# Editing a nanobody against an EthD domain-containing protein

The starting design is a 119-residue nanobody (VHH) modelled against an EthD domain-containing protein from Nocardioides. It sits across a helical patch of the target and reaches the neighbouring strands with CDR1 and CDR3. All structures and outcomes here are computed, so the comparisons reflect predictions rather than measured affinities.

Target sequence: MFTVTFVLHEKSGSDRSEALQYWRTTHADVVRRVPGVAHYVQQHALGAPEGEPPFLGVASLSFADEAAFGVAAGSEEFAAAVADVANFADADRLPTAFTEDVVIVG

Starting design: QVQLVESGGGLVQAGGSLRLSCGASGTISDFYLIGWYRQASGKQRELVASISFRGSLYYADSVKGRFTISRDNAKNTVYLQMNSLKPEDTAVYYCKALEISEGGLAFYWGQGTQVTVSS

Computed backbone of the complex, before any changes:
Amino acid sequence: MFTVTFVLHEKSGSDRSEALQYWRTTHADVVRRVPGVAHYVQQHALGAPEGEPPFLGVASLSFADEAAFGVAAGSEEFAAAVADVANFADADRLPTAFTEDVVIVG
Amino acid sequence: QVQLVESGGGLVQAGGSLRLSCGASGTISDFYLIGWYRQASGKQRELVASISFRGSLYYADSVKGRFTISRDNAKNTVYLQMNSLKPEDTAVYYCKALEISEGGLAFYWGQGTQVTVSS
Repeated sequence: MFTVTFVLHEKSGSDRSEALQYWRTTHADVVRRVPGVAHYVQQHALGAPEGEPPFLGVASLSFADEAAFGVAAGSEEFAAAVADVANFADADRLPTAFTEDVVIVG
Repeated sequence: QVQLVESGGGLVQAGGSLRLSCGASGTISDFYLIGWYRQASGKQRELVASISFRGSLYYADSVKGRFTISRDNAKNTVYLQMNSLKPEDTAVYYCKALEISEGGLAFYWGQGTQVTVSS
């Protein structure tokens, strides 16, 4: 699996509950249109040990291999999904990495 | 702002060759993925070939064995060598780069270069 992982941050002045709901509903529908997605997982930050959570959540979008990601990355659907982030999260703070799952306890 | 500029397109007879170049205003080794896309008249843009920052290569089935993507960091350029051209390769060819930064993902497109293959 070839995975791209995003750390999403709260948009200044936005309601966290509304952002999370948009993410799980409207944004999820946008991501469903991206060609070749094998898995899409949203991790919503529900709280923190102290104070406010340091991020809104983490998204993982997985493809069969890097070539499949390359095809998706060239699509209008992927561009639309990236652009849609600004509707619920801070598009200027979107740390992104390519990751793989290393399952230690299954 | 990163700018991509394609060159090397033109008219060529079937069986001929062309080499496309994609120059960047930024450093090409800093992009995660650089690729060549093409759009034939009335069709959606399709990925033709790409090269990742780790050197991983992709080719569409329709061009495998005929096209070669390469990167020259010293010239800050990505090339697409197109051999054994066919009329169905006729399209506008675009260079696209994907950058990953603190602000997230950024996509940069060139303006395109026309490739026309006559029978």

Numbering is sequential along each chain and follows no antibody scheme. In the binder's CDR3, Leu98 rests on target Phe69, and Ile100 on target Thr96 and Phe98. Binder Leu105 lies among target Phe6, Phe78, Val82 and Thr96, while binder Phe107 covers target Ala73, Phe78 and Val82. In CDR1, Tyr32 hydrogen-bonds to target Glu66 and leans on target Phe2 and Phe98. Binder Tyr37, Leu47 and Tyr58 line the target's helix from Ala67 to Gly74.

Each round edits the template, meaning the best design so far, and is compared with it.

## Round 1: L33G/S52D/I100T/L105T

L33G/S52D/I100T/L105T comes out behind in the prediction, and the starting design remains the template. The variant has no reliable pose, so only the old contacts can be read. Binder Ile100 and Leu105 meet a largely hydrophobic surface, which smaller, more polar threonines plausibly cover less well. Binder Leu33 and Ser52 only graze the target, but their replacements may also contribute.

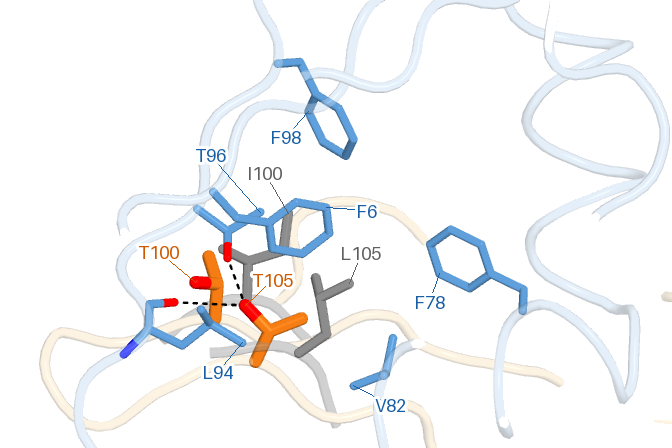
L105T and I100T near target Phe6, Phe78, Val82, Thr96 and Phe98, with old side chains gray, new ones orange and target residues blue. Only one of the repeated predictions is pictured each time, with dashes for its possible hydrogen bonds; the discussion ignores those that don't recur across predictions.

## Round 2: S56L/S101T/E102S/G103D

Predicted affinity increases with S56L/S101T/E102S/G103D, which becomes the template. In CDR2, Leu56 lies against target Glu66, which serine hardly reaches. In CDR3, the backbone hydrogen bond to target Leu94 passes from position 102 to Asp103, and Ser102 pairs with the backbone of target Thr96. Binder Thr101 stays peripheral.

The pose also shifts. Binder Leu33 and Leu98 gain contact with target Ala73, and binder Tyr58 with target Val71. Binder Tyr32 leaves target Phe2, and binder Tyr37 and Leu47 lose their contacts with target Gly70. The added backbone pairing and the larger side chain at 56 are both plausible benefits, though this round cannot separate them.

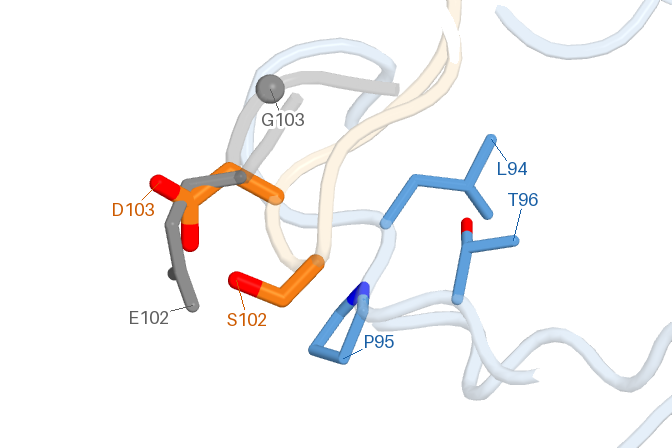
E102S and G103D beside target Leu94, Pro95 and Thr96, with the old binder laid onto the new pose.

## Round 3: L98M/L105G/F107Y

With L98M/L105G/F107Y, predicted affinity decreases sharply, and the edits are dropped. The variant cannot be placed on the target with confidence. In the template, Leu98 meets target Ala73, while binder Leu105 and Phe107 together cover target Phe6, Phe78, Ala79 and Val82. Glycine removes a whole side chain from that hydrophobic cluster, a likely cost, although the other edits may share the blame.

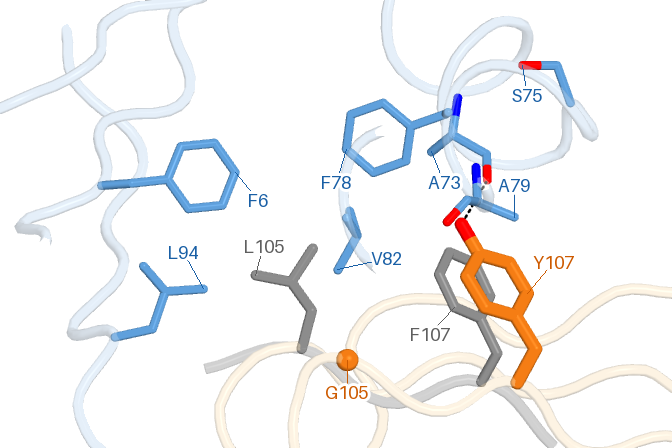
F107Y and L105G with target residues including Phe6, Ala73, Phe78, Ala79 and Val82.

## Round 4: G104R

G104R comes out behind in the prediction and is set aside. Gly104 in CDR3 makes a backbone hydrogen bond with target Leu94, whereas arginine only brushes target Ala91 and Leu94. Binder Ser102 also loses its backbone bond to target Thr96, although binder Ile100 gains contact there. The lost pairing appears to outweigh the added packing.

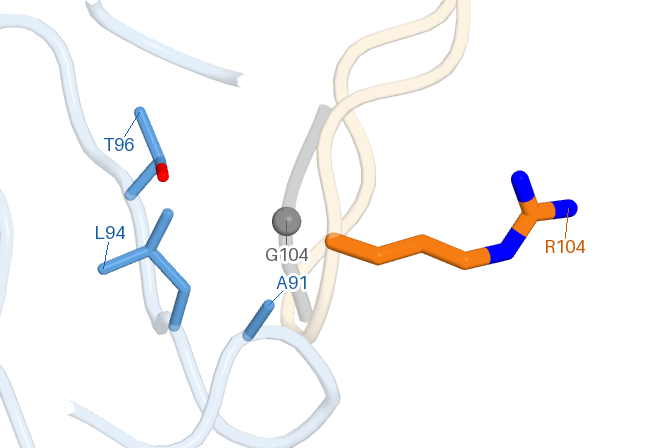
G104R beside target Ala91, Leu94 and Thr96.

## Round 5: L33M

L33M decreases predicted affinity, so leucine stays. This CDR1 residue rests on target Ala73, and methionine extends the contact to target Gly70. Binder Leu105 also gains contact with target Thr96. These gains do not explain the result; one possibility is that the more flexible methionine costs more to hold in place.

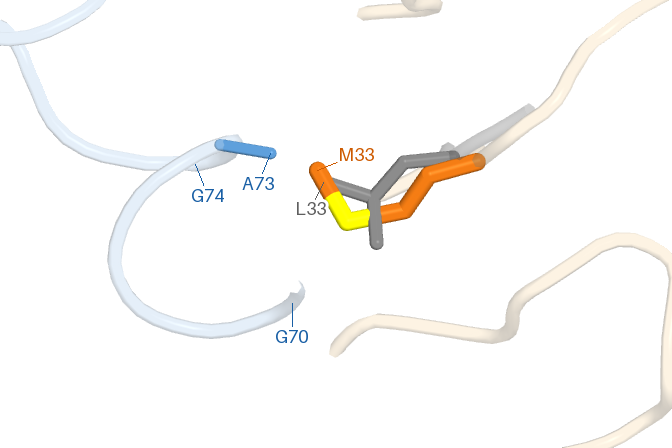
L33M against target Gly70, Ala73 and Gly74.

## Round 6: S52T

S52T comes out far ahead in the prediction and is carried forward. Ser52 in CDR2 has no steady target contact, and threonine only grazes target Gly70. The clearer change is at binder Leu33, which now settles against target Gly70 and Gly74. Glycines leave a helix surface open to close approach, and threonine's extra methyl group may help seat the leucine there.

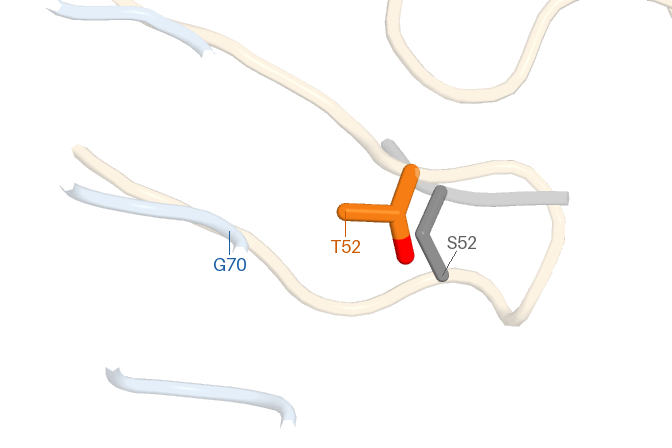
S52T near target Gly70.

## Round 7: Y32E

Predicted affinity decreases steeply with Y32E, and the template keeps tyrosine. Tyr32 in CDR1 hydrogen-bonds to target Glu66 and lies against target Phe69 and Phe98; glutamate retains only the Phe98 contact. Binder Thr52 gains a hydrogen bond to target Glu66, but binder Leu33 and Leu98 lose helix contacts, and binder Lys96 loses a salt bridge to target Glu76. A negative charge probably fits poorly between aromatic rings and another carboxylate.

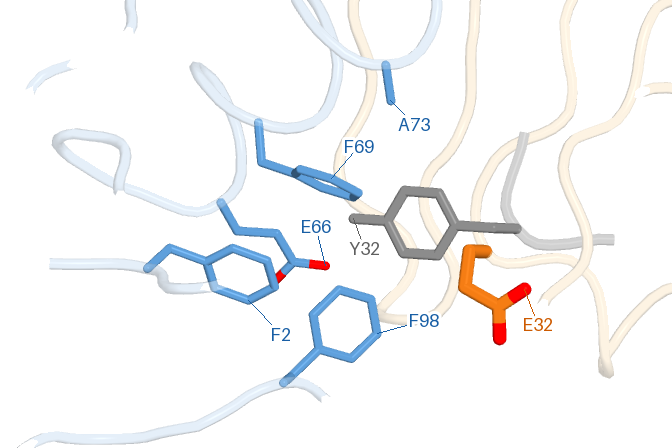
Y32E among target Phe2, Glu66, Phe69, Ala73 and Phe98.

## Round 8: Y32T/Y58R/T101N/D103N

The Y32T/Y58R/T101N/D103N variant comes out far behind in the prediction and is discarded. Binder Thr32 still meets target Phe69 and Phe98 but lacks the hydrogen bond to target Glu66. Binder Arg58 keeps contact with target Val71, and both CDR3 asparagines touch the target only lightly.

Binder Thr52 and Phe53 gain contacts with target Glu66 and Phe2, respectively, while binder Leu33 and Leu47 lose packing on the helix glycines. Removing the tyrosines may loosen the fit along the helix, but no edit is isolated here.

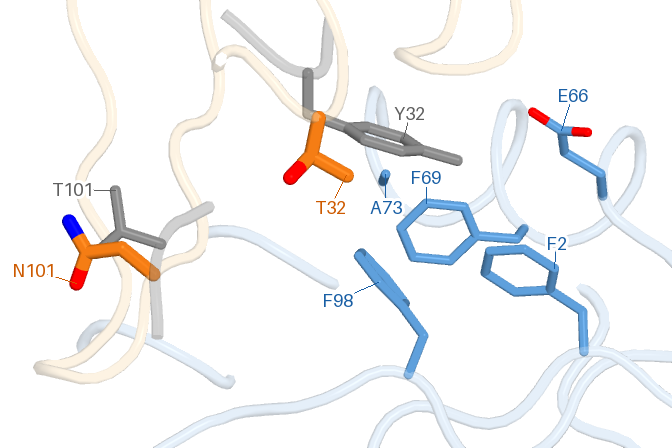
Y32T and T101N, shown with target Phe2, Glu66, Phe69, Ala73 and Phe98.

## Round 9: Y58N/S102R/D103N/F107L

Y58N/S102R/D103N/F107L decreases predicted affinity, leaving the template unchanged. Binder Asn58 hardly reaches target Val71, and binder Leu107 keeps target Ala79 but gives up Phe78 and Val82. Binder Arg102 loses the backbone bond to target Thr96, while binder Asn103 makes one to target Leu94. Reduced hydrophobic coverage from the loss of both rings is a reasonable, unproven explanation.

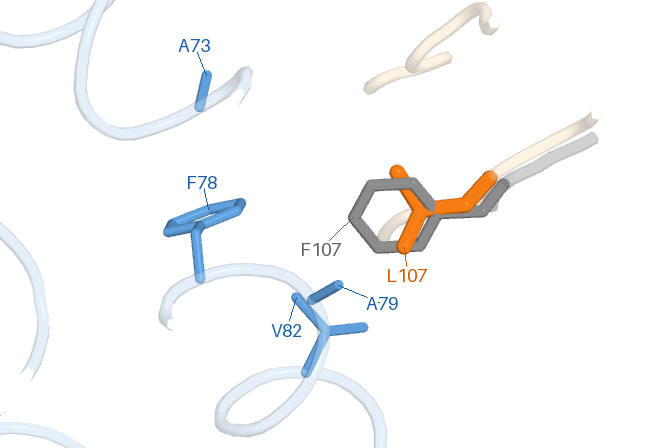
F107L near target Ala73, Phe78, Ala79 and Val82.

## Round 10: G55D/L57I/G104R

G55D/L57I/G104R comes out ahead in the prediction, and all three edits enter the template. Positions 55 and 57 in CDR2 make no lasting target contact before or after. Binder Arg104 again gives up the backbone bond to target Leu94, and binder Ile100 again gains contact with target Thr96.

Unlike in round 4, binder Ser102 keeps its backbone bond. The CDR2 edits, or the threonine now at 52, may change how arginine is accommodated, but the contacts do not identify the source of the gain.

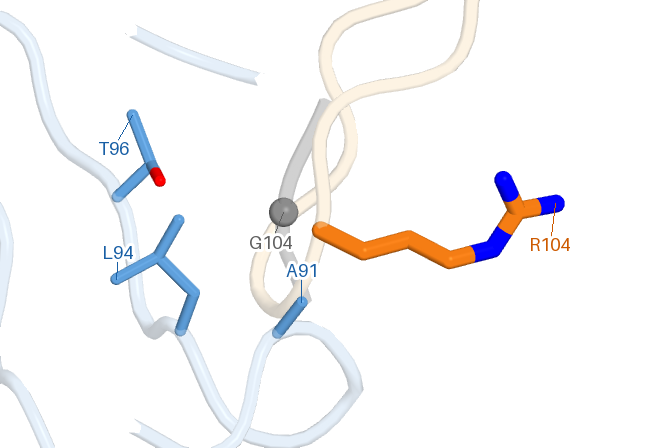
G104R with target Ala91, Leu94 and Thr96.

## Round 11: F31L/L33M/L56G/T101S

A large decrease in predicted affinity follows F31L/L33M/L56G/T101S, so none is kept. Binder position 31 has no steady contact either way. Binder Met33 misses target Gly74, Gly56 loses target Glu66, and Ser101 loses a light touch on target Thr96.

Elsewhere in the binder, Arg45 loses its salt bridge to target Glu76, Leu47 leaves target Gly74, and Ile100 leaves target Phe69. New contacts from binder Thr52 and Phe53 apparently cannot offset this poorer fit along the helix.

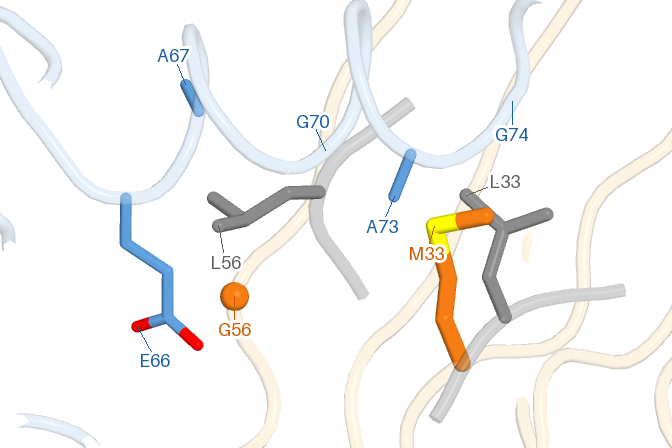
L33M and L56G along target Glu66, Ala67, Gly70, Ala73 and Gly74.

## Round 12: L56Q

In the prediction, L56Q comes out behind, and leucine is retained. Glutamine at this CDR2 position keeps the contact with target Glu66, adds one with target Ala67 and hydrogen-bonds to that alanine's backbone. The contacts alone do not account for the decrease. Stripping water from the amide may cost more than the new bond returns.

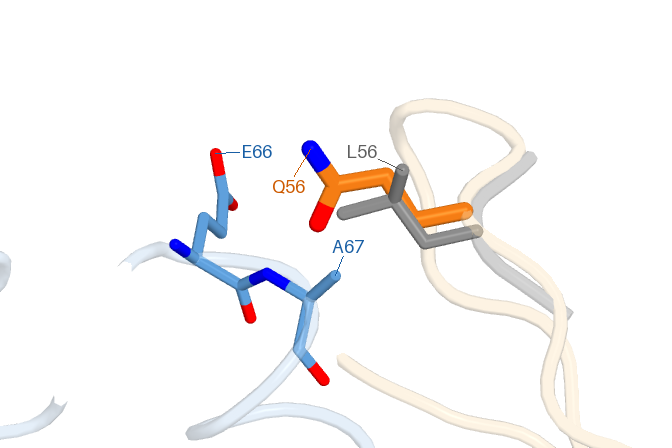
L56Q beside target Glu66 and Ala67.

## Round 13: L33F/T52I/F107Y

L33F/T52I/F107Y comes out far behind in the prediction and is dropped. Binder Phe33 keeps target Ala73 and Gly74 but loses Gly70, against which binder Ile52 now rests. Binder Tyr107 preserves the phenylalanine's contacts and adds packing and a hydrogen bond at target Ala73.

However, binder Tyr32 loses its bond to target Glu66, binder Arg45 its salt bridge, and binder Leu47 its contact with target Gly74. Added bulk against the helix may displace these surrounding residues.

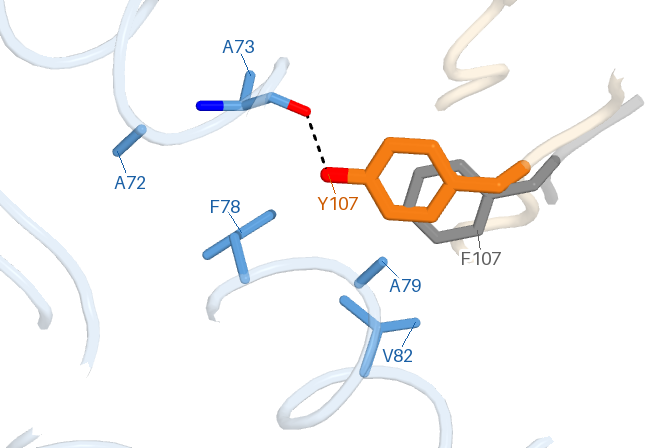
F107Y among target Ala72, Ala73, Phe78, Ala79 and Val82.

## Round 14: I100V

I100V greatly decreases predicted affinity, and isoleucine stays. Ile100 in CDR3 spans target Phe69, Thr96 and Phe98, linking helix and strand. Valine, one carbon smaller, keeps only Thr96, and binder Leu98 also loses target Ala73. The extra reach appears necessary to engage both aromatic rings.

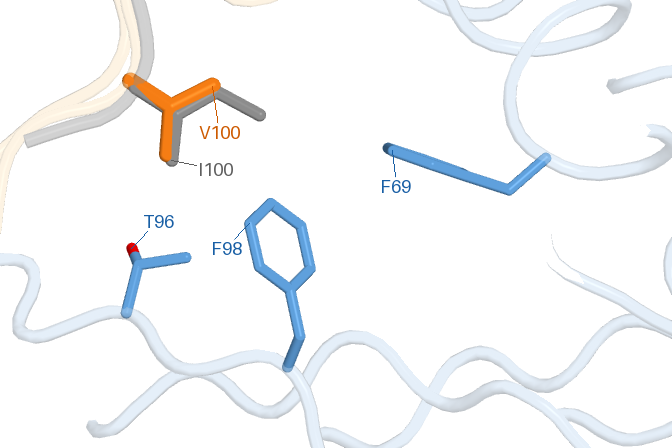
I100V against target Phe69, Thr96 and Phe98.

## Round 15: L56G

On its own, L56G comes out far behind in the prediction and is not kept. The CDR2 contact with target Glu66 disappears, as does the salt bridge from binder Arg45 to target Glu76. This edit could therefore explain much of round 11. With the serine and glutamine variants, it suggests that position 56 benefits from a sizeable nonpolar side chain, perhaps lying along the glutamate's methylene groups.

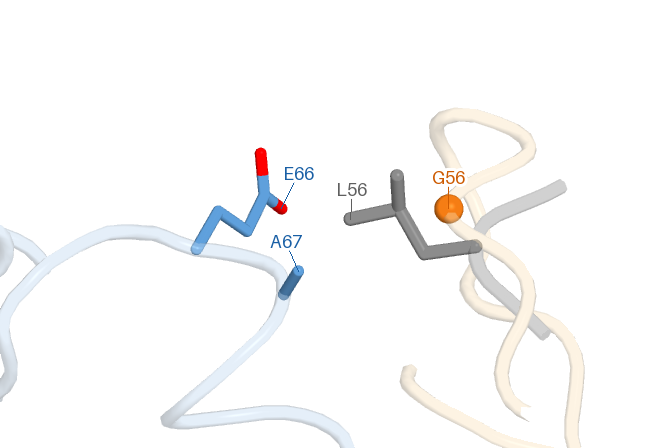
L56G near target Glu66 and Ala67.

## Round 16: Y58R

With Y58R, predicted affinity decreases sharply, and the template stands. Both side chains at this CDR2 position meet target Val71. Binder Tyr32 gains target Ala73, but framework Arg45 and Leu47 lose target Glu76 and Gly74, respectively. A rigid ring may support the binder's seating better than a flexible, charged chain, consistent with rounds 8 and 9.

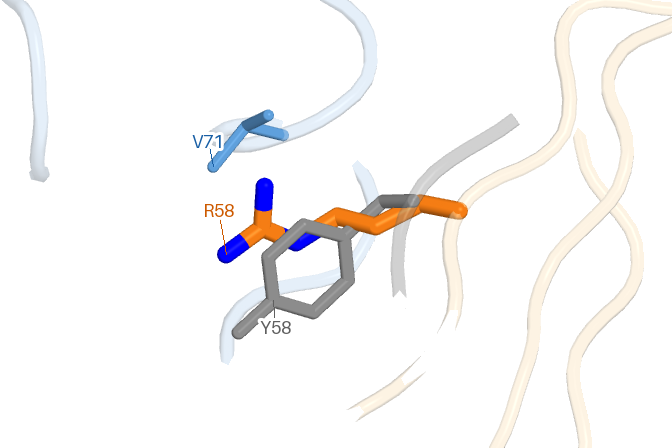
Y58R beside target Val71.

## The resulting design and what the target favors

The best design is the template from round 10, carrying S52T/G55D/S56L/L57I/S101T/E102S/G103D/G104R. It comes out far ahead of the start in the prediction, and its interface is modelled with confidence.

Final design: QVQLVESGGGLVQAGGSLRLSCGASGTISDFYLIGWYRQASGKQRELVASITFRDLIYYADSVKGRFTISRDNAKNTVYLQMNSLKPEDTAVYYCKALEITSDRLAFYWGQGTQVTVSS

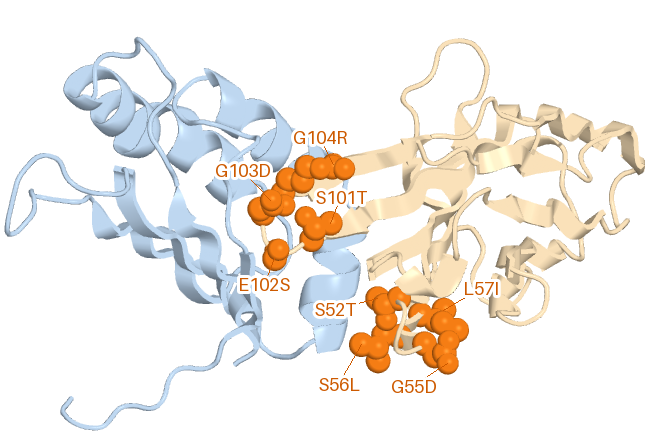
The whole final complex, with the target pale blue, the binder pale orange and side chains that differ from the start as orange spheres.

The predictions favor a hydrophobic CDR3: isoleucine at 100 to reach target Phe69 and Phe98 and, on the evidence of combined edits, leucine at 105 and phenylalanine at 107 over target Phe78 and Val82. Between them, binder positions 102 and 103 pair through their backbones with target Thr96 and Leu94.

Along the helix, the favored binder has tyrosines at 32 and 58, leucines at 33 and 56, and threonine at 52. Binder Tyr32, Leu56 and a salt-bridging Arg54 surround target Glu66, while framework Arg45 and Leu47 hold target Glu76 and Gly74.

The predictions argue against shortening the hydrophobic side chains, placing glutamate at 32 or arginine at 58, and probably adding bulk against the helix glycines. Extra contacts are not sufficient: methionine at 33 and glutamine at 56 can each add some, yet predicted affinity is higher with leucine at both positions.